# A nanobody against a helical surface of a family 1 glycosyltransferase

This site poses the problem of covering small hydrophobic side chains set among lysines, arginines and aspartates. A binder must shield the nonpolar carbon while leaving the surrounding charges either paired or exposed to water. The target is a glycosyltransferase family 1 protein from Microbacteriaceae, possibly a single domain of it, and the binder is a nanobody.

Target sequence: MIRLLWRLYHLTPWRQRRLLQRADAVVTVSETTREILRRYKSTTRPIVVVPNAAGEPDEASAALAASLPDRSAARSLVYMGSFMPHKNVESLARAMRLLPDYELHFMSRASDETVEMLRSLAPTAKLVFHQGASDEECRATFARATAVVGTSRDEGFGIPLVEAMSLGTPIVVSDIPIFREVGGDAAVYVDPLSAKGIADGVRVLEDSAVWRKLSARARERAATYSWRTSARALFTLLSEVGRR

Starting nanobody: QVQLVESGGGLVQAGGSLRLSCAVSGRTFGYFAMGWFRQAPGKEREFVAGISSNGGRTYVADSAKGRFTISRDNAKNSVYLQMDSLKPEDTALYYCAADVYFGPGSAPNPNNYFYWGQGTQVTVSS

Folding the sequences together gives this model.
């Protein structure tokens, strides 16, 4: 019988260690997590990275993105994520004080208290709350945007980032290992604790030549995260482990 | 409108030293990885050295390894190439270039850079 560990964060540290030592192989979603498991010597078994993926863009979103080959002047930013403290959305709101010509679109549902707090941090900024956008609305908003932004201090994988990149939308993200892994050469990396740094990072994308080059890199990068590629890696692993 | 201006070139005897500077305009210099390239007459543009945006990683081409050092001063919006033990083969027009990404596999490829200076001439006499 082949024993695979896919996700560990819901277990106590003692149960995590016990399960890791019993598995034939460990499957993780990122190189960043594999490096952590190796650094702490959590297992002697093979550790295989099978990344999460985004699906192919639907035809409508792909057509919209193709009709907008240069969005450097769109002045539209999108945040797709929760409002938990580690997402650090407060710093993003503060950065909007320095970007009065930009709209920031929040796609997820936010409580009235959260909306009031974010508006108080950036009272003159153009903050747009979609209050739980549909998948179609999210993809359309990505396809029109100058960038998708993320200021998390800690993150698992960032599936919305891959979705945006598949539509040719560059990303402006925290300089953390998981975002370096996901974004590669298609992102502008910022200090998530610096509102000025976030704003200045966004303004890098105002140059059309820069925007176009990063858009092309984003499409190329996103293609490496296909479900077909992840399924192939898992199948190869299962075949190798089954031979043993 | 980011502009890159090189300086510090000139004529030097073989075995000598030069320090090239590249001044980068604007507020966004800290987001750029920087590279130095050179082009001798009749030859392709070749990579010399690269540096990450925070200066923490560098990469020097084999032809310059041990002789050239790349550095940066983000407070002065400048990147530098210290060239020691110069040879006649180092004679070329030297360019600085900017990208938002740094890696050993990407830094040597000039097609990855979207800003270029006009170049500064280095001539090494025998």

Numbering is sequential along each chain and follows no antibody scheme. All structures here are predicted, and every effect reported rests on a computed assessment of the interface, not on a measurement.

At the start, the binder's CDR1 lies against the target's helical residues G197, D200, G201 and V204. CDR3 covers the target's V210, K213, L214 and R217 and reaches the loop residues G184, D185 and D207. Each design mutates the incumbent, the best sequence so far, and is compared with it.

## CDR3 along the target's V210 to R217

The first design, F114Y, is strongly disfavored by the calculation. The binder's F114 packs against the target's V210 and K213, whereas the tyrosine variant yields no reliable model of the complex. The added hydroxyl may be hard to accommodate against valine and the aliphatic stem of lysine, but that is an inference.

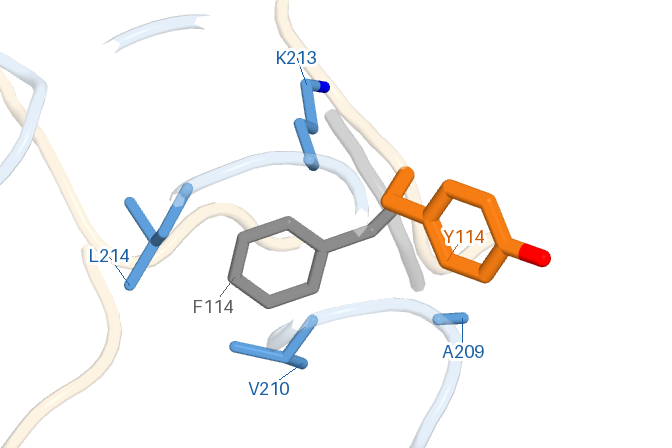
F114Y beside the target's A209, V210, K213 and L214, with the old side chain gray, the new one orange and target residues blue. Only one of the repeated predictions is pictured each time, with dashes for its possible hydrogen bonds; the text counts only contacts that most of the models share.

N54S+F114L is predicted to bind more weakly. The binder's N54, in CDR2, has no persistent contact with the target, while leucine at 114 removes the ring lying on the target's V210 and K213. No dependable pose emerges, and this design cannot separate the two mutations.

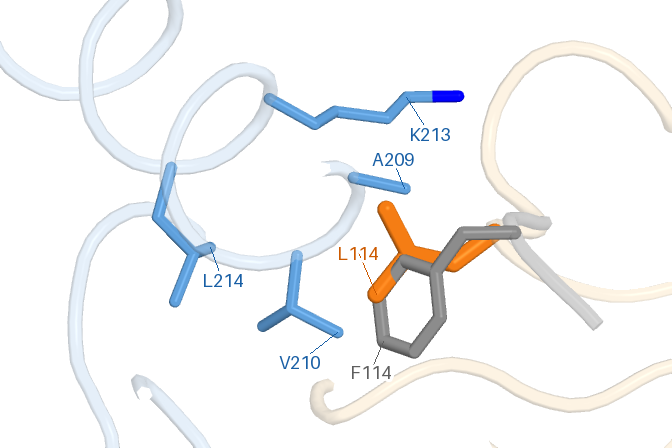
F114L with the target's A209, V210, K213 and L214.

D99Q is predicted to be damaging. The binder's D99 forms a salt bridge with the target's R217; glutamine is neutral and one carbon longer, and the complex is no longer modelled with confidence. Charge and size change together, so the cause remains open, and the starting sequence is still the incumbent.

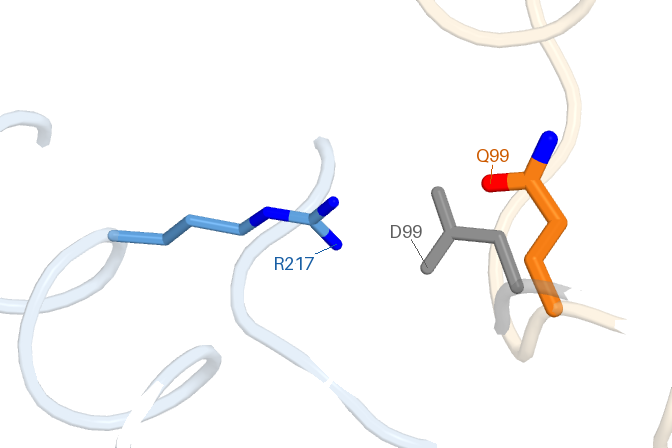
D99Q and the target's R217.

V100T is favored by the calculation and becomes the incumbent. Valine packs on the target's L214, while threonine, similar in shape but with a hydroxyl replacing a methyl, only grazes the target's V204, V210, L214 and R217. Meanwhile the binder's F32 gains packing against the target's V204. The benefit may therefore come from how the neighboring loops settle.

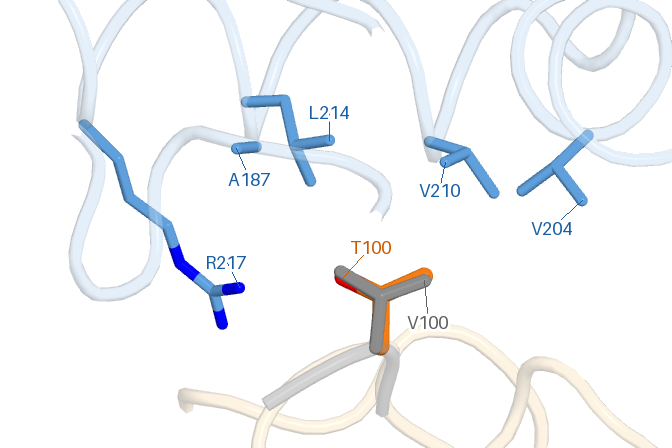
V100T among the target's A187, V204, V210, L214 and R217.

## CDR1 and the flanks of CDR3

Y31V+N111D is predicted to bind more tightly, and both mutations are carried forward. The binder's Y31 hydrogen-bonds to the backbone of the target's G197 and packs on D200, G201 and V204. Valine gives up that bond but still rests on D200 and V204, and the binder's Y101 gains contact with the target's Y189.

At binder position 111, aspartate preserves the backbone hydrogen bond to the target's K213 and brings negative charge near a basic stretch. A compact side chain against the helix and better charge complementarity are both plausible explanations, and neither mutation can be credited alone.

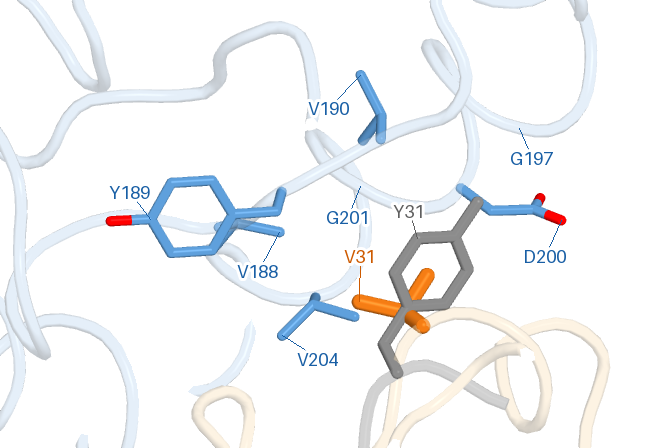
Y31V with the target's V188, Y189, V190, G197, D200, G201 and V204.

G105N is predicted to be tolerated, with no real gain, so it is not kept. Neither glycine nor asparagine at this CDR3 position makes a lasting contact with the target, and the loop appears to have room for the amide.

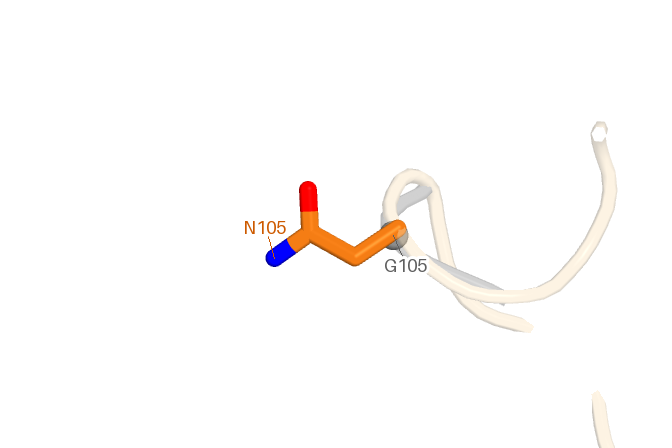
G105N, with no target residue close enough to be drawn.

The calculation is similarly indifferent to N112Q, and the incumbent stands. Both asparagine and glutamine make a backbone hydrogen bond to the target's R217, an interaction that need not depend on side-chain length.

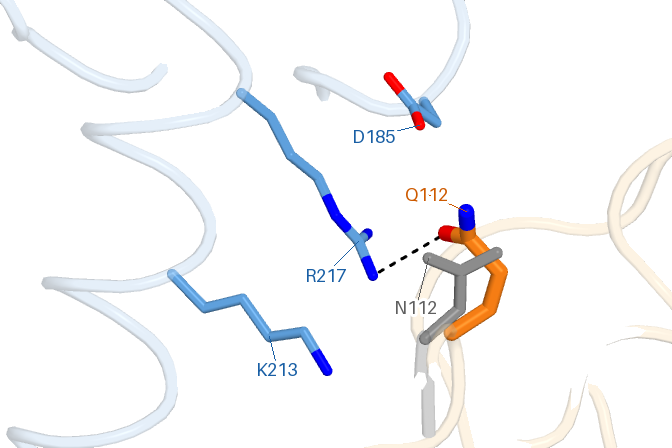
N112Q near the target's D185, K213 and R217.

## Around the target's V204, L214 and R217

F114L, now on its own, is disfavored by the calculation. In the incumbent, the binder's F114 spans the target's V210, K213 and L214. Leucine keeps V210 and K213 but loses L214, suggesting that hydrophobicity is insufficient without the reach and flat face of the ring.

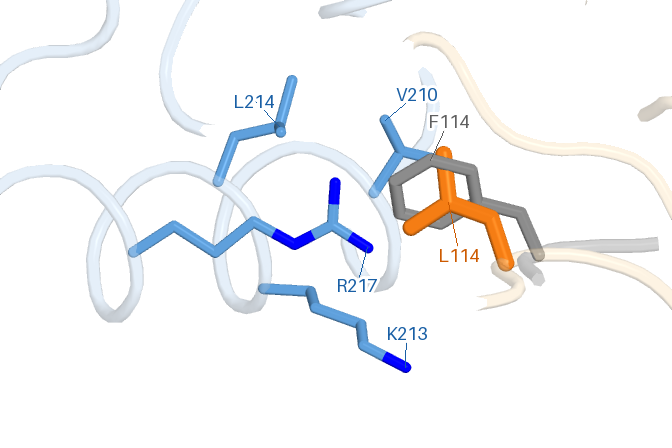
F114L against the target's V210, K213, L214 and R217.

F32H is predicted to be severely damaging. Histidine still packs on the target's V204, as phenylalanine does, but the binder's Y115 loses its packing on the target's V210. Pressing a polar imidazole against valine probably carries a desolvation cost, and the disturbance seems to extend from CDR1 into CDR3.

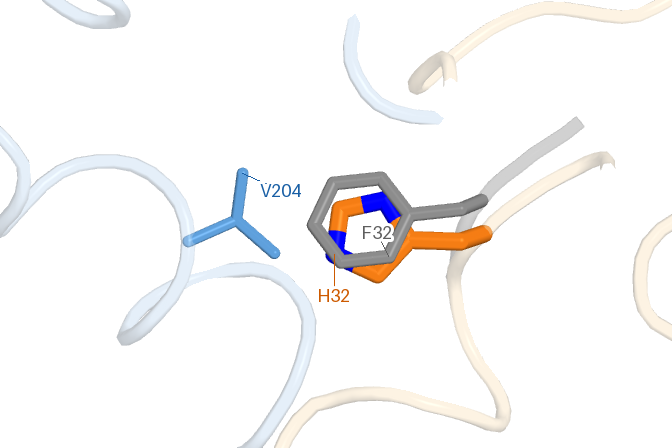
F32H and the target's V204.

D99S is predicted to be advantageous and gives a new incumbent. The salt bridge to the target's R217 disappears, and serine makes no consistent target contact. The backbone hydrogen bond to R217 passes from the binder's N112 to its D111.

The salt bridge is thus dispensable in this background. A short side chain may leave room for rearrangement where the longer glutamine does not. However, D99Q precedes the arrival of D111 and the other retained mutations, so that comparison is imperfect.

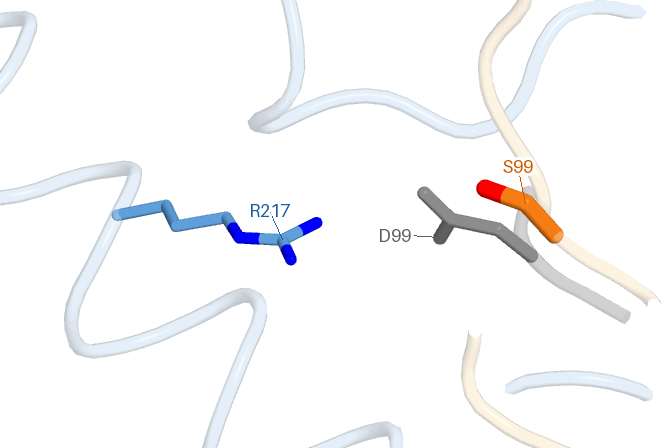
D99S and the target's R217.

## The contacts from the target's D200 to R217

V31T+Y115L is predicted to bind much more weakly. In the incumbent, the binder's V31 packs on the target's D200, G201 and V204, while its Y115 hydrogen-bonds to the target's D207 and packs on D207 and V210. The double mutant has no trustworthy pose. Threonine adds polarity to a packing contact, and leucine cannot supply tyrosine's hydrogen bond; either or both could be responsible.

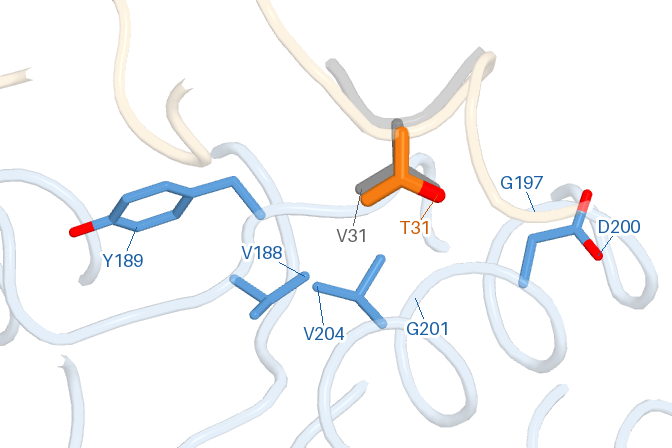
V31T with the target's V188, Y189, G197, D200, G201 and V204.

F114Y, applied to the present incumbent, is heavily disfavored by the calculation. Tyrosine retains the packing on the target's V210 and K213 and adds a hydrogen bond to R217, but loses phenylalanine's contact with L214. Satisfying the hydroxyl may draw the ring off the hydrophobic patch, and the new bond does not compensate.

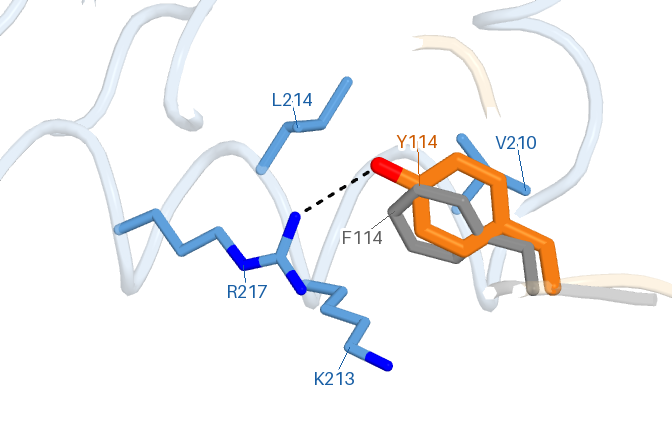
F114Y against the target's V210, K213, L214 and R217.

N112A is predicted to be tolerated without improvement and is not retained. The binder's N112 by now only brushes the target's R217, and alanine does the same. Together with N112Q, this suggests that the side chain contributes little.

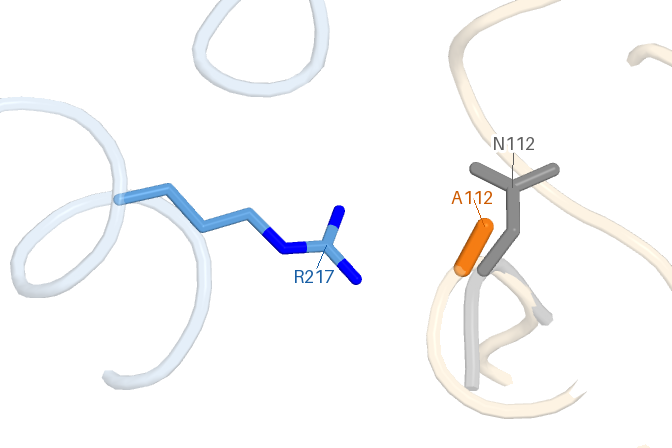
N112A and the target's R217.

F114I is predicted to bind more weakly. Isoleucine holds the target's V210 and K213 but loses L214, just as leucine does. The binder's T100 gains a hydrogen bond to the backbone of the target's A187, which apparently fails to offset the lost packing.

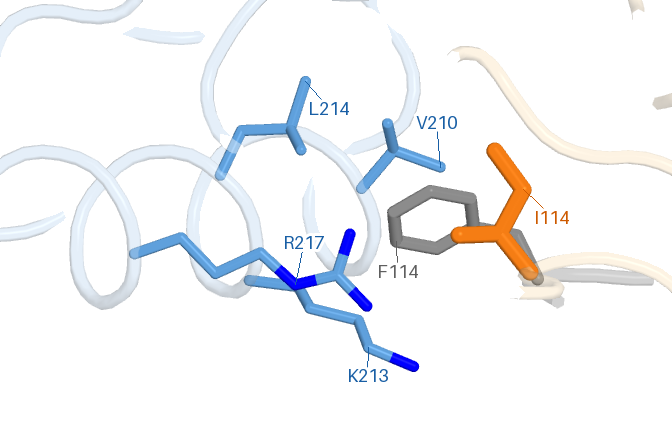
F114I against the target's V210, K213, L214 and R217.

## The whole interface

The best design carries Y31V+D99S+V100T+N111D. The calculation strongly favors it over the start and models its interface with confidence.

Final nanobody: QVQLVESGGGLVQAGGSLRLSCAVSGRTFGVFAMGWFRQAPGKEREFVAGISSNGGRTYVADSAKGRFTISRDNAKNSVYLQMDSLKPEDTALYYCAASTYFGPGSAPNPDNYFYWGQGTQVTVSS

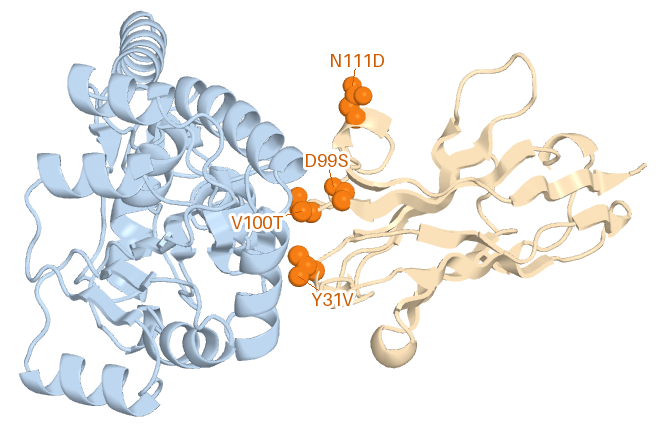
The final complex, with the target pale blue, the binder pale orange and side chains that differ from the start as orange spheres.

The predictions favor phenylalanine at two binder positions: F32 on the target's V204, and F114 across its V210, K213 and L214. They disfavor histidine at 32, and tyrosine, leucine or isoleucine at 114, all three of which lose L214.

Around this core, the favored binder has compact V31 on the target's D200, G201 and V204, and D111 in a backbone hydrogen bond with the target's R217. Its Y115 pairs with the target's D207 and covers V210. The evidence for these three comes only from double mutants. The binder's Y101, never varied, lies on the target's G184, D185 and Y189.

Small polar residues are favored at binder positions 99 and 100, with T100 finally resting on the target's V188, while 105 and 112 accept the substitutions tried. The binder's R27 and R57 remain near the target's R203 and R180, respectively, and the effect of these like charges is untested. Above all, the predictions favor keeping the nonpolar contacts intact, and argue against trading them for an extra hydrogen bond.